The target is a Rap1a/Tai family immunity protein from Proteus.

Target sequence: MKKIIFLILLTISPSAFSSAYTAGEIKRFAIASNKAYTKGELSNKELMEASIFQGYVAGIYDSGEGIYYCPPIDATLVTLNKGVIKYILNNRVPDSSSGMSLVVKSLMSAFPCGR

Starting antibody Fv, numbered sequentially along each chain: VH: QVQLVQSGAEVKKPGSSVKVSCKASGYTYTGYILHWVRQAPGQGLEWIGYIIPEDGILEYNQKFKDKATITADESTNTAYMELSSLRSEDTAVYYCARTIGIEKYWGQGTLVTVSS VL: DIQMTQSPSTLSASVGDRVTITCSASSSVTNLHWYQQKPGKAPKLLIYTVSNLASGVPARFSGSGSGTEFTLTISSLQPDDFATYYCHQTTSTPFTFGQGTKVEVK

Backbone model:
Amino acid sequence: MKKIIFLILLTISPSAFSSAYTAGEIKRFAIASNKAYTKGELSNKELMEASIFQGYVAGIYDSGEGIYYCPPIDATLVTLNKGVIKYILNNRVPDSSSGMSLVVKSLMSAFPCGR
Amino acid sequence: QVQLVQSGAEVKKPGSSVKVSCKASGYTYTGYILHWVRQAPGQGLEWIGYIIPEDGILEYNQKFKDKATITADESTNTAYMELSSLRSEDTAVYYCARTIGIEKYWGQGTLVTVSS
Amino acid sequence: DIQMTQSPSTLSASVGDRVTITCSASSSVTNLHWYQQKPGKAPKLLIYTVSNLASGVPARFSGSGSGTEFTLTISSLQPDDFATYYCHQTTSTPFTFGQGTKVEVK
Repeated sequence: MKKIIFLILLTISPSAFSSAYTAGEIKRFAIASNKAYTKGELSNKELMEASIFQGYVAGIYDSGEGIYYCPPIDATLVTLNKGVIKYILNNRVPDSSSGMSLVVKSLMSAFPCGR
Repeated sequence: QVQLVQSGAEVKKPGSSVKVSCKASGYTYTGYILHWVRQAPGQGLEWIGYIIPEDGILEYNQKFKDKATITADESTNTAYMELSSLRSEDTAVYYCARTIGIEKYWGQGTLVTVSS
Repeated sequence: DIQMTQSPSTLSASVGDRVTITCSASSSVTNLHWYQQKPGKAPKLLIYTVSNLASGVPARFSGSGSGTEFTLTISSLQPDDFATYYCHQTTSTPFTFGQGTKVEVK
């Protein structure tokens, strides 16, 4: 019984849940997404990056909404994306850090759960 | 708690303009959306547009793009909507509404009557 | 634009009745809300994001649905529930309301 519990705890290592993208990659995708909102001409690569950004932000939002960040219930996906872009453009985060952490921090900054 | 207080009722002639105000009082909180919604007499609700003052994001229902101008003054915690070139069909109650997280706050409404 | 159509437009009911109001969207929506409005008053949020009760809303109210079809249910109508009800989508701009359903005394 005690050995089984100890082995189970060792197999729940946080390192197994590393982010699919780095913060540097998310910053690049955010720049492409921002270019789309400001009517820049996008290359095929930039269109792909903007689309990845939007899907990534949406997925992270869905997993932590009401727990870590509290956007208005009538916010749109555009609202969420613009909030994340604003944070990324105004803050310095190491490129090698987690892309997921960057998006979570961005959403927390843009849409705090304050009372 | 947030309270939204709107400016008083207005009676206007066709072709004139009106500016409706919406002042928030109580605890001030950033990261909100402020909407304007109208309701013509005996009719349903119609969304005009919104402003997110912190981010400067502003969107209009295309129907009202040339009718309404939405602004905000964060220093006084007051939002405004100006209606131009008023017509009789602009007669309605105009509501402001603020969404903060899961909470929705409404002003009391401002009746704008346009009559010749 | 996403059009919201409510049914019925008017509903006559008695206290204690189970009341069901439907809302149909012209395309798929996710951010679907329900409002109650009484004469001379601002709308009041009842249900947000399909099925979540707003603060202070009695448990007799519930919401359900997905895609393009949504339902507001009042399990046992009370005197305070005679009002007009609106569905409202905030999935994409322009945000739109249903035309309203008036629940009135039978």

All structures here are computed, as is the direction of every change in binding, and none has been checked by experiment.

The first variant carries VH E54R, in CDR-H2, and is predicted to improve binding. The starting antibody cannot be placed reliably on the target, whereas the variant can, with VH Arg54 hydrogen bonding to the backbone of target Ser109. Arginine can donate to a backbone carbonyl and glutamate ordinarily cannot, which may contribute. This variant becomes the parent sequence, the best design so far, on which further mutations are made.

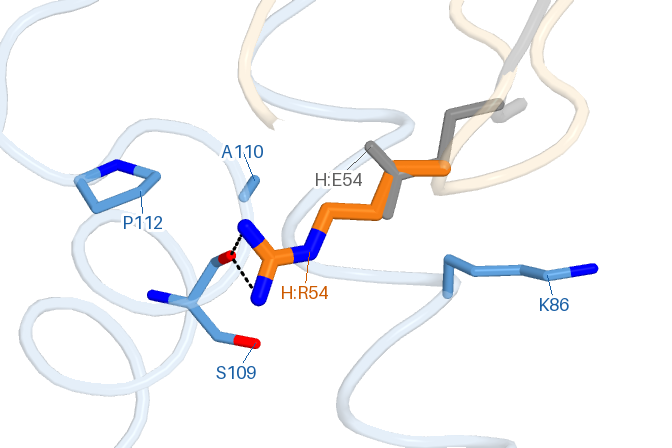
VH E54R, with the old side chain in gray, the new one in orange, and target Lys86, Ser109, Ala110 and Pro112 in blue. These views use one predicted model apiece and draw its polar contacts as dashes; only those that persist from model to model count as bonds in the text.

VH I52M, in the same loop, ranks about level with the parent sequence. Isoleucine and methionine both rest against target Phe111, so a branched and a flexible hydrophobic side chain seem to serve equally well. VH Ile52 stays.

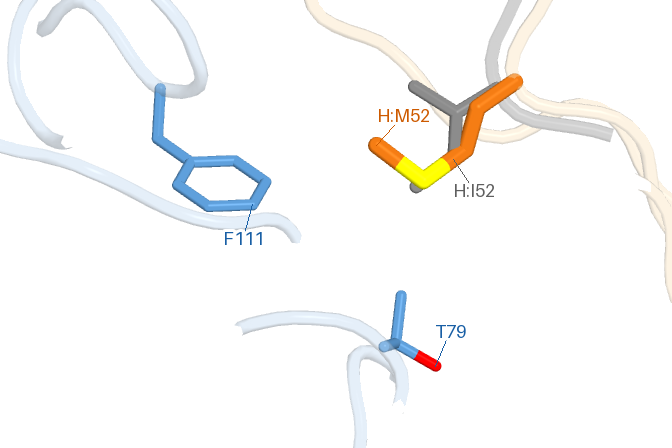
VH I52M beside target Thr79 and Phe111.

In CDR-H3, VH G101Y ranks higher. Glycine offers only a backbone-to-backbone hydrogen bond with target Ile73. Tyrosine keeps that bond, adds another to target Glu65 and lies against target Cys70. The gain probably comes from a ring that covers more surface while carrying a hydroxyl out to the carboxylate. The mutation joins the parent sequence.

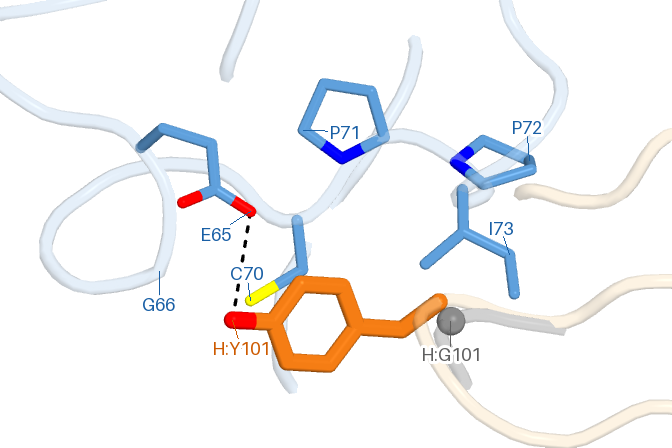
VH G101Y with target Glu65, Gly66 and Cys70 through Ile73.

VH T99I, also in CDR-H3, is predicted to impair binding severely. The threonine contacts target Pro72 and Asp74 and hydrogen bonds to the latter; with isoleucine, no dependable complex emerges. Both side chains are beta-branched, but only threonine has a hydroxyl, so the likely cost is a nonpolar group where the aspartate needs a partner. Threonine is retained.

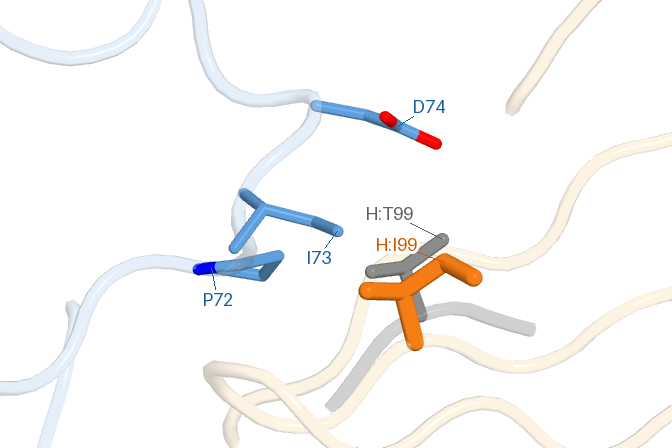
VH T99I near target Pro72, Ile73 and Asp74.

The variant VL F95W, in CDR-L3, ranks far lower. Tryptophan touches target Asp74 and Thr76 just as phenylalanine does, but VH His35 loses its contact with target Asp74. The larger ring may disturb the way the two antibody chains meet around this aspartate, a reminder to look beyond the mutated residue. VL Phe95 remains.

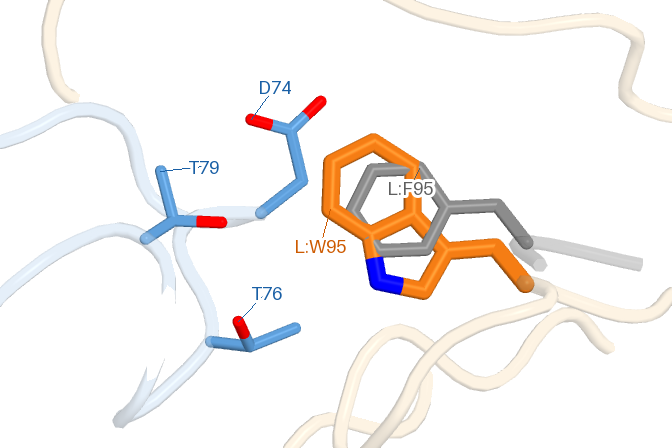
VL F95W with target Asp74, Thr76 and Thr79.

Back in CDR-H2, VH D55F ranks much worse. The aspartate lies against target Lys86, while the phenylalanine variant has no trustworthy placement. Perhaps a favorable pairing of charges is lost without enough in return, but there are no new contacts from which to judge. The mutation is dropped.

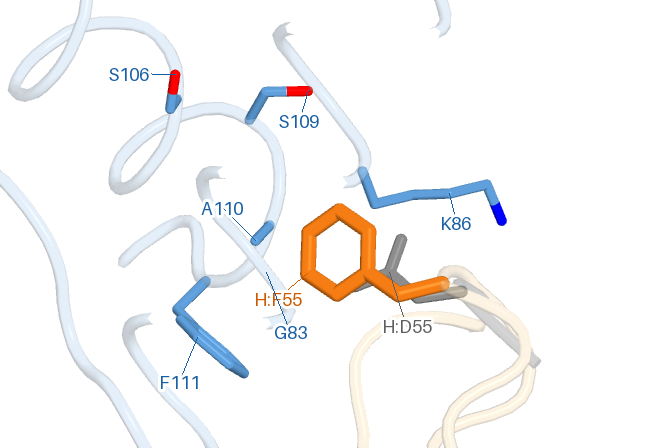
VH D55F laid onto the earlier design's pose, among target Gly83, Lys86, Ala110 and Phe111.

VH Y29L, in CDR-H1, is predicted to impair binding. Tyrosine hydrogen bonds to the backbone of target Pro112 and contacts target Gly114 and Arg115. Leucine keeps only the Arg115 contact, and the bond from VH Arg54 to target Ser109 disappears too. The reach and hydroxyl of tyrosine appear to help seat the antibody at the target's C-terminal end, and it stays.

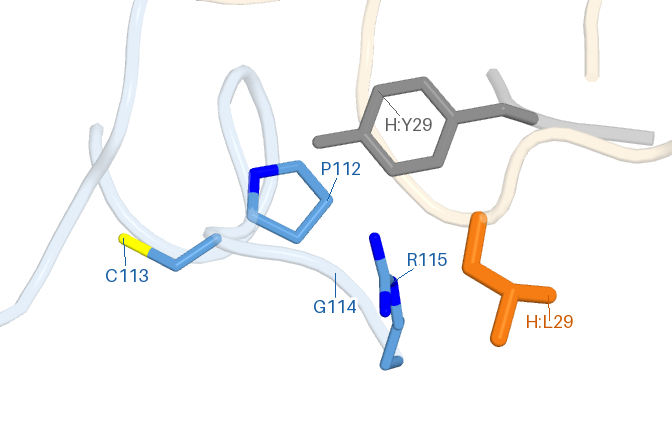
VH Y29L alongside target Pro112 through Arg115.

The CDR-H2 mutation VH D55W ranks better and is carried forward. In place of the aspartate's contact with target Lys86, tryptophan spreads across target Leu80, Gly83, Ala110 and Phe111. VH Arg54 also gains contact with target Ala110, and the backbone of VH Gly56 hydrogen bonds to target Lys86. Small helix residues such as glycine and alanine plausibly leave a nonpolar hollow that suits the broad indole. Given the result with phenylalanine, aromatic character alone seems insufficient.

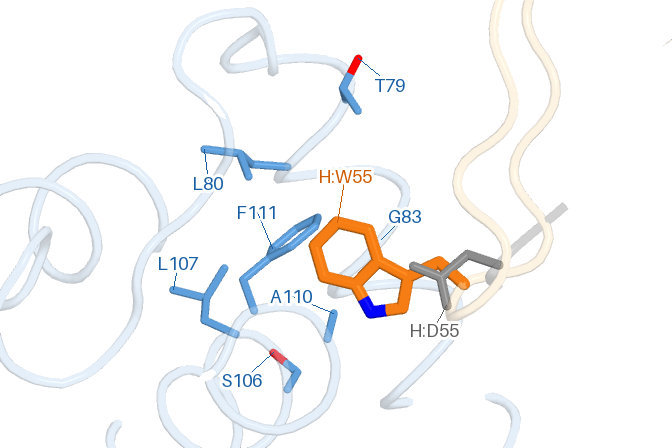
VH D55W among target Leu80, Gly83, Leu107, Ala110 and Phe111.

At the same position, VH W55L is predicted to impair binding greatly. Tryptophan spans the patch formed by target Leu80, Gly83, Ala110 and Phe111, but with leucine the antibody's position becomes uncertain. Since leucine is also hydrophobic, size and shape are the likelier requirements. VH Trp55 is kept.

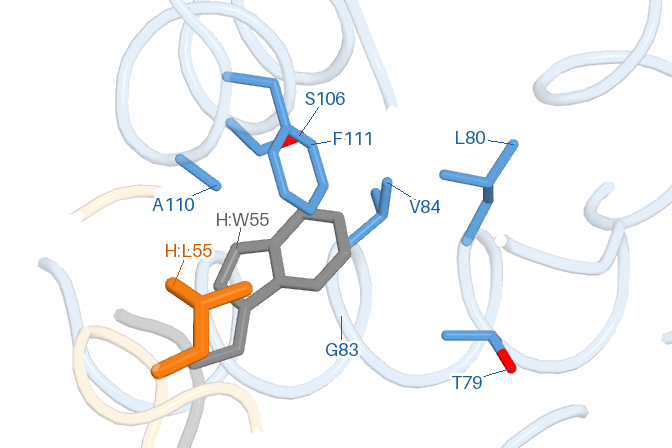
VH W55L superimposed on the earlier design's pose, with target Leu80, Gly83, Ala110 and Phe111.

VH I52F leaves the ranking essentially unchanged. In the current parent sequence, isoleucine only grazes target Thr79 and Phe111, and phenylalanine meets both more fully. Elsewhere, VH Tyr27 gains contact with target Arg115, VH Tyr29 bonds to the backbone of target Pro112, and VH Arg54 bonds to target Ser109. The contacts do not explain why these additions bring no advantage. The mutation is not adopted.

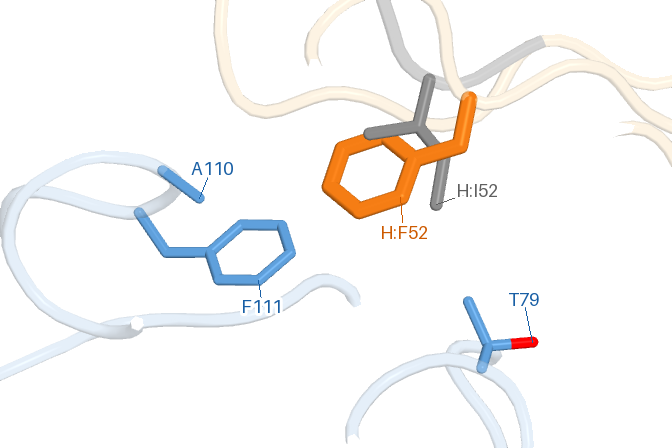
VH I52F next to target Thr79, Ala110 and Phe111.

With VH Y101D, the design ranks lower. Tyrosine hydrogen bonds to target Glu65, lies along target Glu65, Gly66 and Cys70, and pairs its backbone with that of target Ile73. Aspartate holds no lasting contact at all. It is probably too short to cover this surface and may be repelled by the glutamate, so the parent sequence keeps tyrosine.

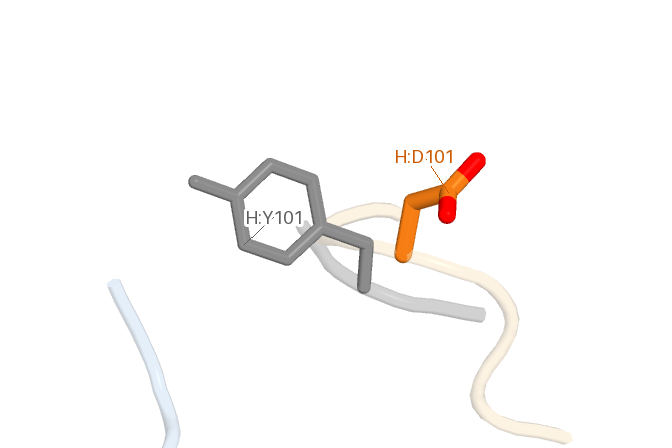
VH Y101D, with the old binder laid onto the new pose and no target residue near enough to draw.

The CDR-H2 double mutation VH Y50F/W55R ranks far worse. In the parent sequence, VH Tyr50 hydrogen bonds to target Thr79 and VH Trp55 covers the nonpolar patch; the variant finds no convincing binding mode. One mutation removes a hydroxyl and the other introduces a charge where the indole sat. Either or both could be responsible, and neither is kept.

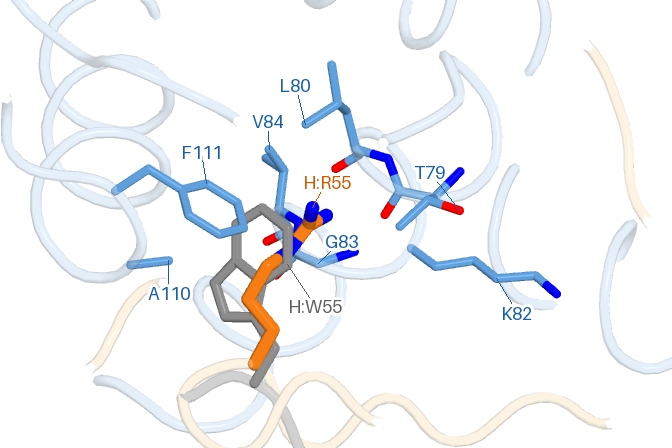
VH W55R laid onto the earlier design's pose, near target Thr79, Leu80, Lys82, Gly83, Ala110 and Phe111.

VH I52L/E103K, spanning CDR-H2 and CDR-H3, is predicted to improve binding. Leucine settles against target Phe111, where isoleucine only brushes that residue and target Thr79. At VH position 103, neither glutamate nor lysine touches the target consistently. Closer packing could help, as could an indirect effect of reversing the charge, but neither mutation is tested alone. Both enter the parent sequence.

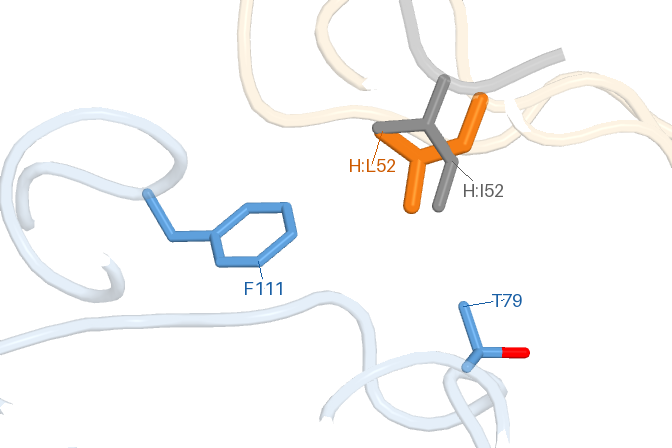
VH I52L facing target Thr79 and Phe111.

VH E59P, in CDR-H2, ranks much lower. The glutamate forms a salt bridge with target Lys82, and the proline variant cannot be positioned with confidence. Proline both removes the charge and restricts the backbone, so the cost may lie in the lost ion pair, a changed conformation or both. VH Glu59 stays.

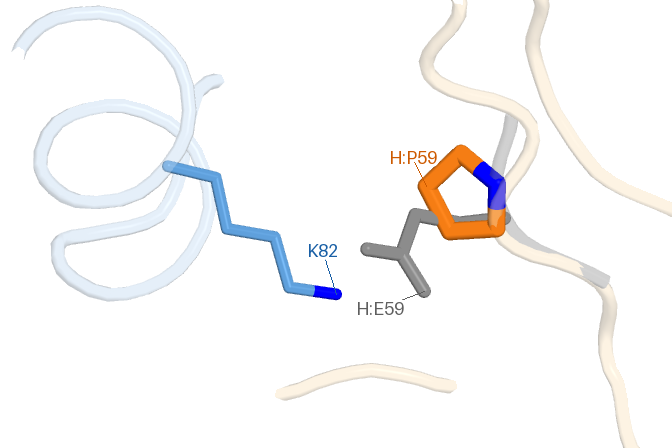
VH E59P overlaid on the earlier design's pose, with target Lys82.

The pair VH Y50S/Y101E ranks worse. Serine loses the hydrogen bond from VH Tyr50 to target Thr79, although VH Glu59 picks up a bond to that threonine. VH Glu101 preserves the contact with target Cys70 and the backbone bond with target Ile73, and adds a bond to the backbone of target Gly114, but gives up target Glu65 and Gly66. An unfavorable acid here would agree with VH Y101D, though the two mutations' effects cannot be separated. Both tyrosines remain.

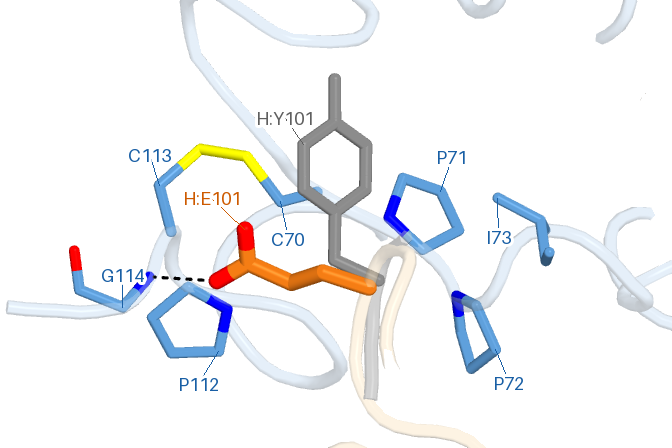
VH Y101E with target Cys70 through Ile73 and Pro112 through Gly114.

VH I102V, in CDR-H3, makes little difference to predicted binding. Both side chains sit against target Ile73, suggesting that isoleucine's extra carbon adds little. The parent sequence is unchanged.

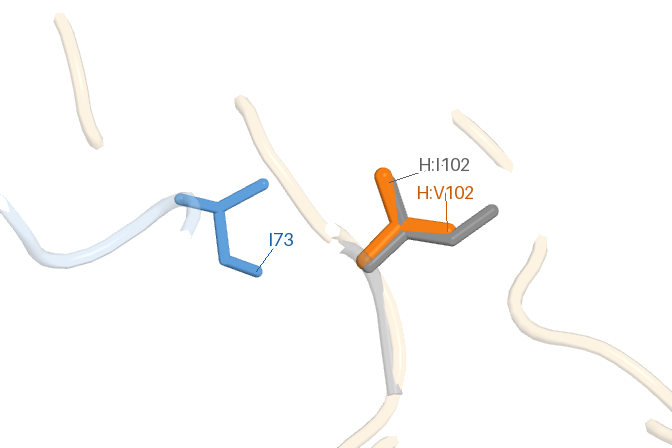
VH I102V beside target Ile73.

The best design overall carries VH I52L/E54R/D55W/G101Y/E103K with the original VL. It ranks far higher than the starting antibody, and its interface is predicted with confidence.

Final sequence: VH: QVQLVQSGAEVKKPGSSVKVSCKASGYTYTGYILHWVRQAPGQGLEWIGYILPRWGILEYNQKFKDKATITADESTNTAYMELSSLRSEDTAVYYCARTIYIKKYWGQGTLVTVSS VL: DIQMTQSPSTLSASVGDRVTITCSASSSVTNLHWYQQKPGKAPKLLIYTVSNLASGVPARFSGSGSGTEFTLTISSLQPDDFATYYCHQTTSTPFTFGQGTKVEVK

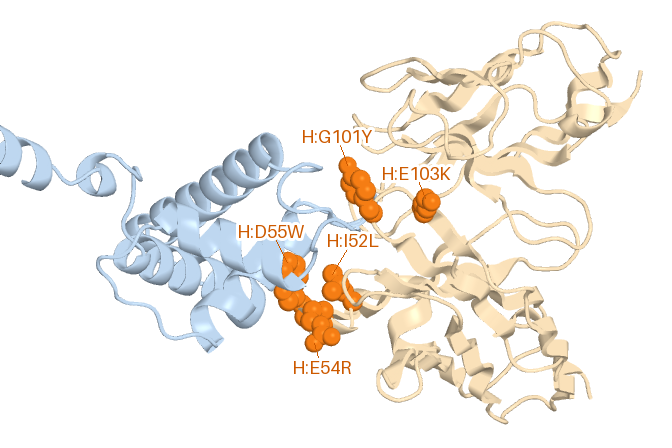
The whole final complex, with the target in pale blue, the binder in pale orange and side chains that differ from the start as orange spheres.

The predictions favor a binder that engages both the target's loop around Asp74 and the neighboring helical surface. Target Asp74 is best met by polar partners: hydrogen bonds from VH Thr99 and His35 and a salt bridge from VH Lys104, with VL Phe95 alongside. Tyrosine is preferred at VH 101, reaching target Glu65, while isoleucine or valine serves at VH 102 against target Ile73.

On the helical side, they favor tryptophan at VH 55 over the nonpolar patch, with VH Tyr50 bonding to target Thr79 and VH Glu59 pairing with target Lys82. Toward the target's C terminus, arginine is favored at VH 54 and tyrosine at VH 29. VH 52 accepts several hydrophobic side chains against target Phe111, with leucine ranking higher in a variant that also carries VH Lys103.

The predictions argue against replacing VH Thr99 with a nonpolar residue, enlarging VL Phe95, shortening VH Tyr29, putting an acid at VH 101 or proline at VH 59, and substituting a smaller hydrophobic side chain for VH Trp55.